Substitutions in a minibinder against a bacterial lyase

This site on a bacterial lyase poses a mixed chemical problem: a binder must cover exposed hydrophobic side chains while accommodating the acidic and basic groups beside them. All structures and binding effects described here are computed, not measured.

Target sequence: MDDRYLPASEFLNYVLADEVRFDDDVIGQANLQRLIKLVDDEDRSNRDWATFLISGLPLDSLRIRAALERAADDPDPDTRDEAIVGLARRDREEALQRLRPLLPDDFSKVLLEAAAILGEQSLVPALRAIEAWEGVSDSVREKLNMALAACEAGVGRDVSKSDLTSQHRLS

Starting design: RRRRRLDLVVDPEDVTLEDAEGFDFDSIDPGNEEDTDLFFDLLTVFQLALRSGGSDDPDLRELREKITATARKILEYWEEEE

Computed backbone of the complex, before any changes:
């Protein structure tokens, strides 16, 4: 079943549908700031989705990094994990500082994607500890294998959600 | 990834390009969340109209100017809050 966990915000639904532009003009800046404000929203679904969408933007700026850093401190693990992916794409050291203490005990498919993006050899021991877990699903094991391959090679790989937002402009 | 239709339903209100063209953007209070939510819904339908080839329409040029001025006012208000 295609799970229809969707954000409560209609604006975020427009962004998901590729209906919102993030060009470098006043209008694009307003759209981006609207998205960034939703990282601090009261509703968990809006924080989670806004962080995911920001993470996938082909943009990097101090404002975007600051939003991702706030989201990485969010008590909601879905929001936190998406923020770490966004940092992994933009600020390697900030992402590593947040990812290392979480693994191996607190992991998700999203955190494993962040590990793969970083491709950092120092993460290998923690990833192997997860590998030894008996309860790991096939889909988690797939993400784990990609993360291990990247980290053992010391070469990051990003095959994930970053394409979603860039398609708005080309449709 | 599924594209949504033009004039997406905004629950509980439908917002259209005609609504944006007739709207008094000076009425938007940048400190009021309901006002800024409405503004961004109007902005979205405007952007959808531009994608469908309305960029040379003089009415859309005037609308762009009003929307841009209001967006700048909101951005400035948010920056002062920081």
């Amino acid at each position: 079943m295609d799970d229809r966990y969707l954000p409560a915000s209609e604006f975020l639904n427009y962004v998901l549908a590729d209906e919102v532009r993030f060009d470098d003009d006043v209008i694009g800046q307003a759209n981006l700031q609207r998205l960034i404000k939703l990282v601090d929203d009261e509703d968990r679904s809006n924080r989670d989705w806004a962080t995911f969408l920001i993470s996938g933007l082909p943009l990097d700026s101090l404002r975007i990094r600051a939003a991702l850093e706030r989201a990485a401190d969010d008590p909601d693990p879905d929001t936190r994990d998406e923020a770490i992916v966004g940092l992994a794409r933009r600020d390697r050291e900030e992402a590593l500082q947040r990812l290392r203490p979480l693994l191996p005990d607190d992991f998700s498919k999203v955190l494993l994607e962040a590990a793969a993006i970083l491709g950092e050899q120092s993460l290998v021991p923690a990833l192997r500890a997860i590998e030894a877990w008996e309860g790991v699903s096939d889909s988690v094991r797939e993400k784990l294998n990609m993360a291990l391959a990247a980290c053992e090679a010391g070469v990051g790989r990003d095959v994930s959600k970053s394409d979603l937002t860039s398609q708005h402009r080309l449709s | 990834r599924r594209r949504r239709r033009l004039d997406l339903v905004v629950d509980p209100e439908d917002v259209t390009l005609e609504d944006a063209e007739g709207f008094d953007f000076d009425s938007i209070d940048p400190g009021n969340e309901e006002d800024t939510d409405l503004f961004f819904d109007l902005l979205t339908v405007f952007q959808l109209a531009l994608r469908s080839g309305g960029s040379d329409d003089p009415d859309l040029r005037e609308l762009r100017e009003k929307i841009t001025a209001t967006a700048r006012k909101i951005l400035e208000y948010w920056e002062e809050e920081e």

The 82-residue minibinder lays helices 2 and 3 across target Tyr14, Val26, Ile27 and Ala30, with target Glu19, Arg21, Arg34, Lys37 and Arg63 nearby. Each mutant is made from the working design, the best so far, and all substitutions are in the binder.

Mutant 1. With R51M and A71Y, predicted binding comes out far weaker than for the starting design. Arg51 in helix 2 originally forms a salt bridge with target Glu19, while Ala71 in helix 3 grazes target Val26 and Ala30. The mutant cannot be placed reliably, so crowding by the bulky tyrosine is only one possible explanation.

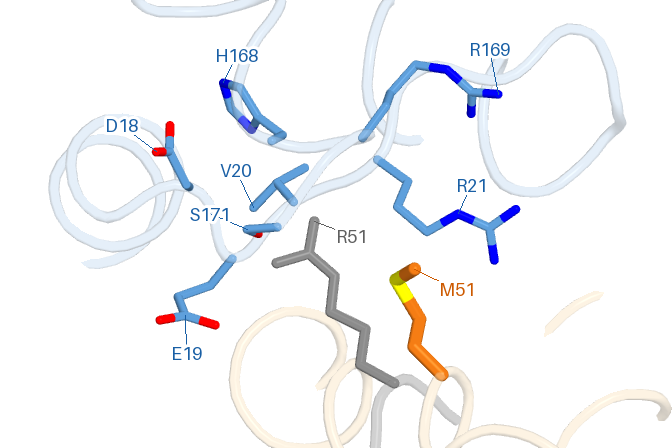
R51M overlaid on the earlier pose near target Asp18, Glu19 and Arg21, with the old side chain gray, the new one orange and target residues blue. Each close-up shows one of several predicted models, with close polar atoms joined by dashes; the text follows the consensus of the predictions, so the two can differ.

Mutant 2. When R51N and A71N are introduced, modelled binding is essentially unchanged. In a different pose, Asn51 gives up the salt bridge and only brushes target Arg21, while Asn71 rests on target Ala30 and hydrogen-bonds to Gln33. Gain and loss may cancel, and neither substitution is kept.

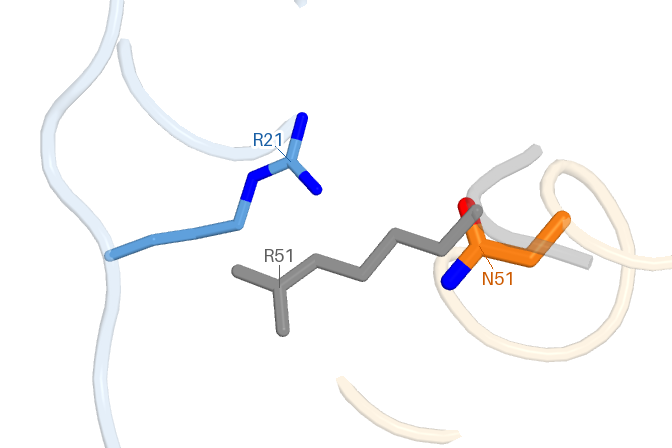
R51N near target Arg21, with the old binder overlaid on the new pose.

Mutant 3. Against the working design, F40L and F46Q are predicted to give a far poorer binder. In helix 2, Phe40 originally lies against target Ala30 and Arg34, and Phe46 skims target Ile27. No dependable pose emerges; removing both rings may undermine the helix's packing.

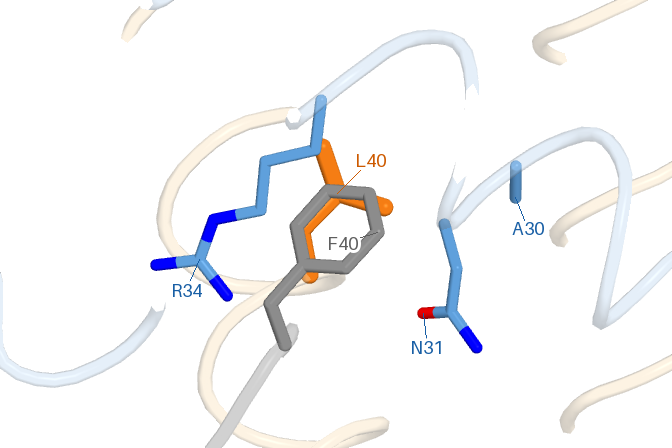
F40L beside target Ala30, Asn31 and Arg34.

Mutant 4. Computed affinity after R3L and R51N stands about level with that of the working design. Loop position 3 loses a marginal contact with target Asp18, and position 51 again loses its salt bridge. The shifted pose pairs binder Glu81 with target Lys37, perhaps in compensation. The starting design stays.

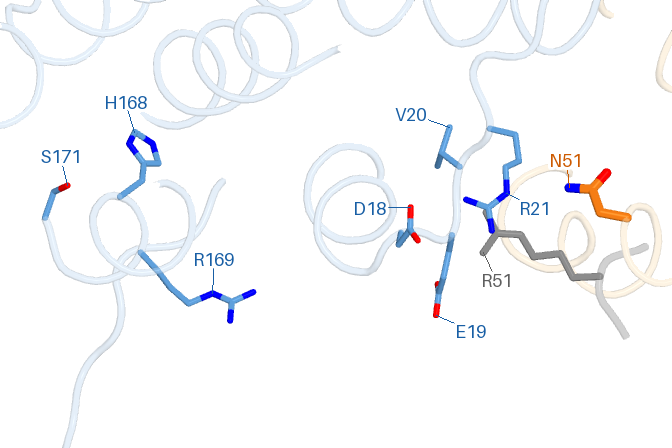
R51N beside target Asp18, Glu19 and Arg21.

Mutant 5. D37E with R51N is a predicted improvement on the working design. Glu37 in helix 2 preserves the salt bridge to target Arg34, while Asn51 only grazes target Glu19 and Arg21. The pose shifts, and binder Gln47 loses its hydrogen bond to target Asn31. Glutamate's longer reach may suit Arg34, although D37E is not tested alone. Both substitutions are carried forward.

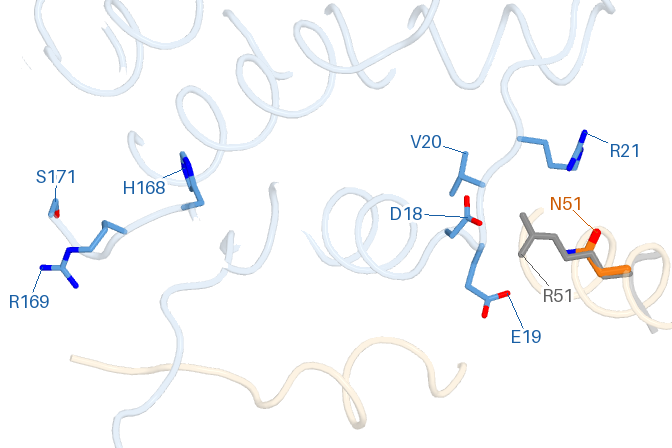
R51N beside target Glu19, Val20 and Arg21.

Mutant 6. Should E37L and E82D be adopted, the target is expected to be held more weakly. Leu37 replaces the salt bridge to target Arg34 with a glancing contact. The binder's terminal residue 82 has no steady contact in either form, making the lost charge pair the likelier cause.

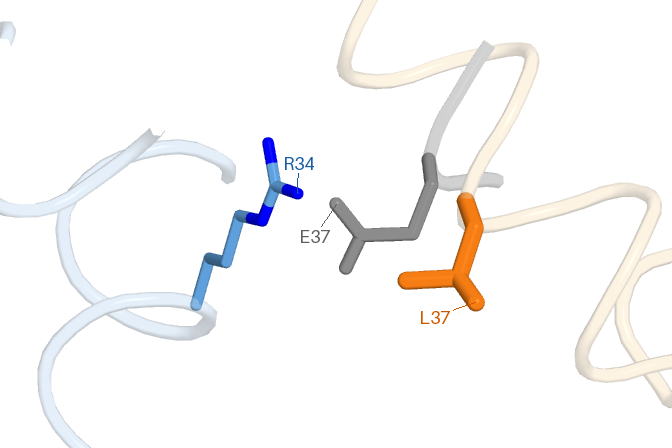
E37L beside target Arg34.

Mutant 7. With R1E and Q47D, computed binding comes out weaker. Binder position 1 stays unengaged. In helix 2, Asp47 trades glutamine's light contacts for packing and a salt bridge with target Arg21, but binder Ile67 comes off target Ile27. The new charge pair may not repay the lost hydrophobic contact.

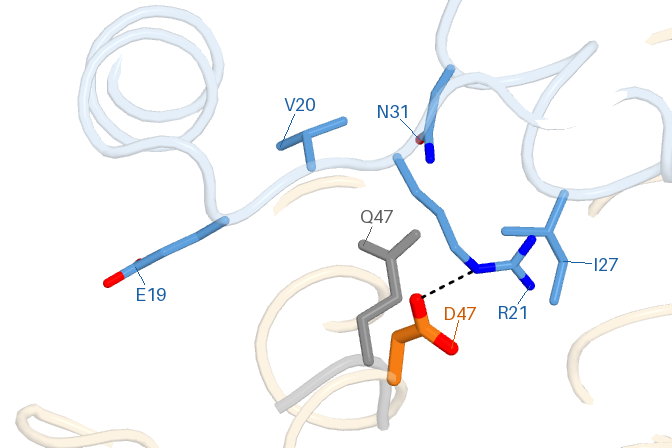
Q47D among target Glu19, Arg21, Ile27 and Asn31.

Mutant 8. When R4M and E37N are introduced, predicted binding is weakened. Binder loop position 4 has no lasting contact before or after. Asn37 hydrogen-bonds to target Arg34, but a neutral amide is probably a poor replacement for the carboxylate's salt bridge.

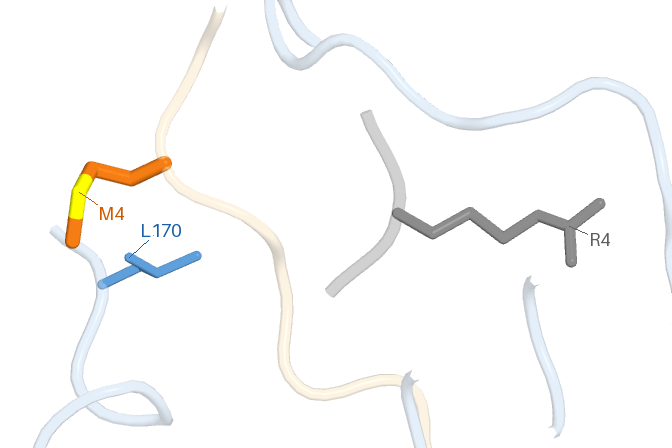
R4M near target Leu170, with the old binder overlaid on the new pose.

Mutant 9. R1P and R3L are predicted to leave binding about unchanged. The pose shifts and Pro1, unlike Arg1, settles against target Asp48, Trp49, Phe52 and Glu82. Binder Arg2 also engages the last two, while position 3 stays free. These additions bring no evident benefit, perhaps because ordering a flexible terminus has a cost, and the substitutions are dropped.

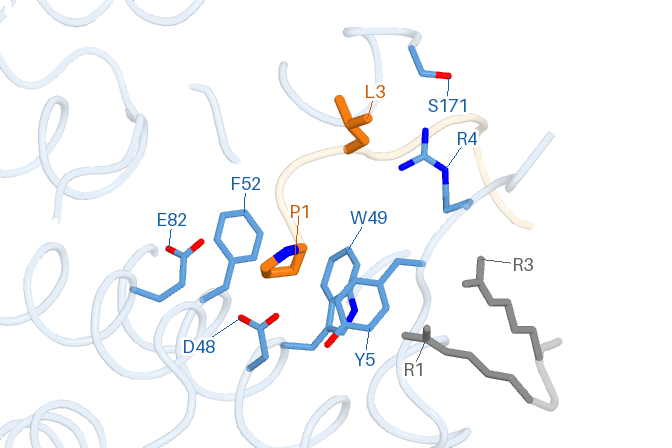
R1P and R3L near target Asp48, Trp49, Phe52 and Glu82, with the old binder overlaid on the new pose.

Mutant 10. Modelled affinity after R3H and E37L stands below that of the working design. His3, like Arg3, finds no steady partner, and Leu37 again forfeits the salt bridge to target Arg34. The repeated result supports a preference for an acid at binder position 37.

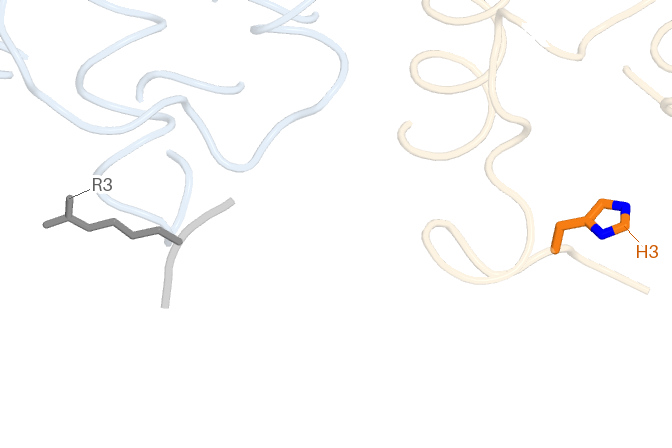
R3H, with the old binder overlaid on the new pose and no target residue close enough to draw.

Mutant 11. V9A with L75V is a predicted regression. Loop position 9 loses its faint contact with target Tyr14. In helix 3, Val75 retains target Gln29 and Ala30 but, in a shifted pose, no longer reaches Gln33. Either shortened side chain could be responsible.

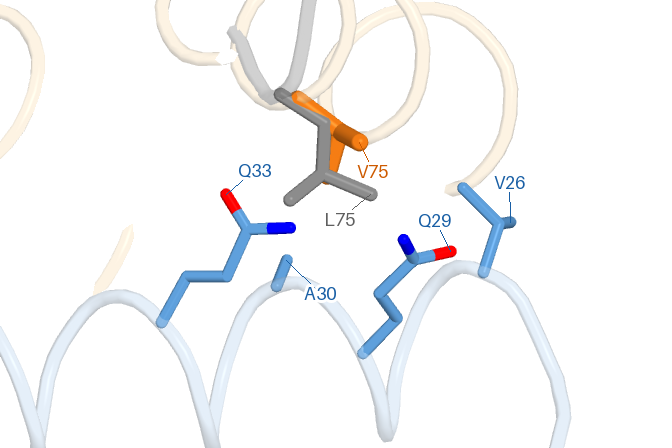
L75V among target Val26, Gln29, Ala30 and Gln33.

Mutant 12. Should L6I and F40L be adopted, the target is expected to be held far more weakly. Loop position 6 remains unengaged. As the pose shifts, Leu40 stays against target Arg34 and gains a backbone hydrogen bond to it, but loses Ala30. Together with mutant 3, this suggests that the ring covers a surface leucine cannot.

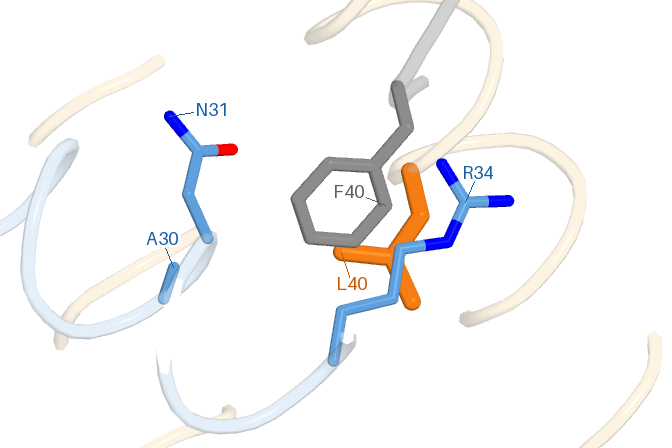
F40L beside target Ala30, Asn31 and Arg34.

Mutant 13. With R3H and R4V, predicted binding comes out about equal to that of the working design. Neither arginine has a steady partner beforehand. In a shifted pose, His3 hydrogen-bonds to target Asp48 and Glu82 and lies against Trp49 and Phe52, while Val4 brushes target Leu16 and Trp49. Extra terminal contacts again bring no evident gain, and neither substitution is kept.

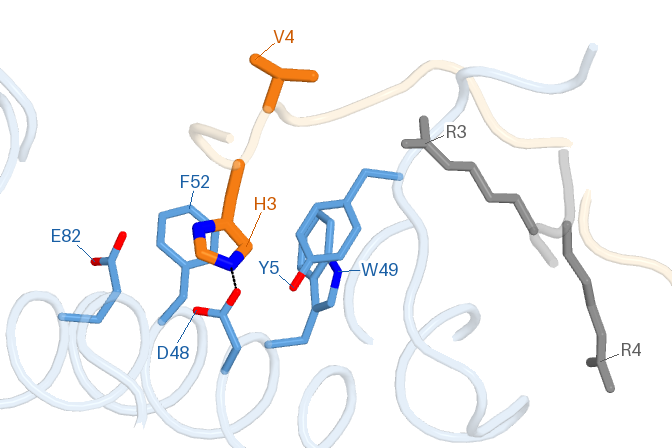
R3H and R4V near target Asp48, Trp49, Phe52 and Glu82, with the old binder overlaid on the new pose.

Mutant 14. When R3L and V9K are introduced, computed binding is weakened. Position 3 stays free and Lys9 loses valine's light contact with target Tyr14, although the shifted pose restores the hydrogen bond from binder Gln47 to target Asn31. The contacts explain little, but with mutant 11 the result hints that Val9 helps seat its loop.

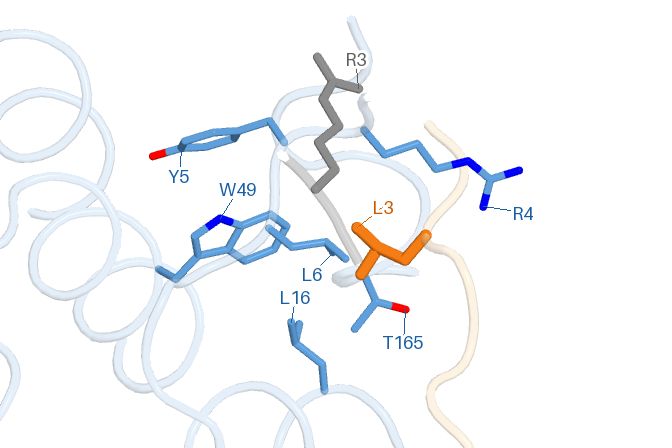
R3L near target Tyr5, Leu16 and Trp49, with the old binder overlaid on the new pose.

Mutant 15. Against the working design, W78I and E79D are predicted to give a far better binder. In helix 3, Ile78 keeps tryptophan's contact with target Gln33 but releases Arg34 and Lys37, while Asp79 gives up the salt bridge to target Arg63. The pose shifts, binder Glu37 gains a salt bridge to target Lys37, and binder Thr44 hydrogen-bonds to target Arg34. Removing the large indole may free these basic residues for helix 2, though the two substitutions are not tested separately. Both are kept.

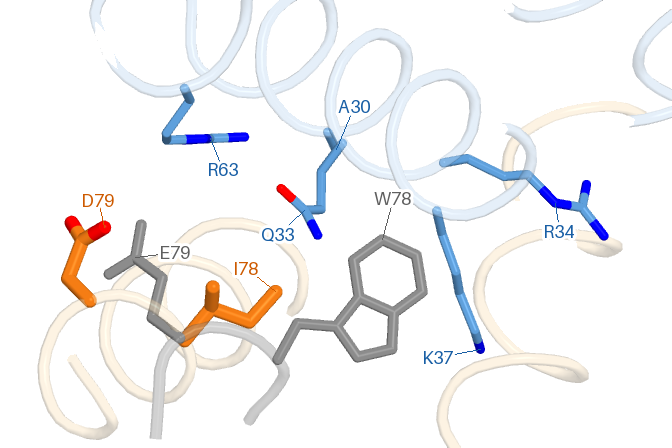
W78I and E79D among target Gln33, Arg34, Lys37 and Arg63.

The best design overall carries D37E, R51N, W78I and E79D: RRRRRLDLVVDPEDVTLEDAEGFDFDSIDPGNEEDTELFFDLLTVFQLALNSGGSDDPDLRELREKITATARKILEYIDEEE

Its predicted binding is far stronger than that of the start, and its interface is modelled with confidence.

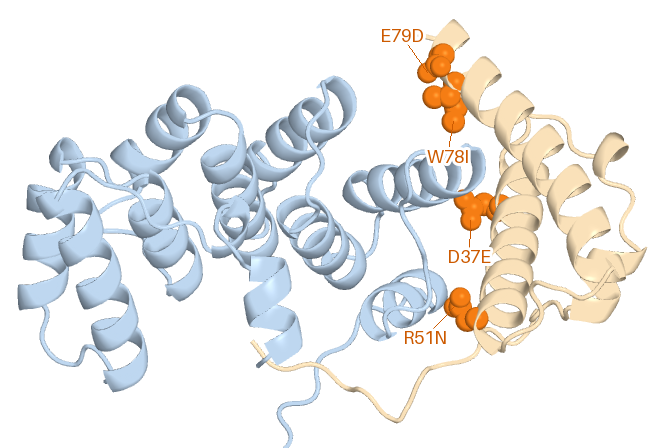
The final complex, with the target pale blue, the binder pale orange and side chains that differ from the start as orange spheres.

The predictions favor a hydrophobic center on the binder: aromatic Phe40 over target Ala30 and Arg34, Leu43 and Ile67 on target Ile27, Leu48 on target Tyr14, and Leu75 reaching target Gln33. Beside it they favor acids, with binder Glu37 bridging target Arg34 and Lys37, supported by binder Glu33 and Asp41. Small polar Thr44 and Asn51 hydrogen-bond to target Arg34 and Glu19, respectively, in the final model, and the compact Ile78–Asp79 pair suits the end of helix 3.

Designs fare worse in the predictions when they include leucine at binder position 40, a neutral residue at 37, aspartate at 47, valine at 75, a replacement for Val9, or Met51 with Tyr71, though every substitution was tested in a pair. Extra contacts from the binder's N-terminus bring no predicted advantage.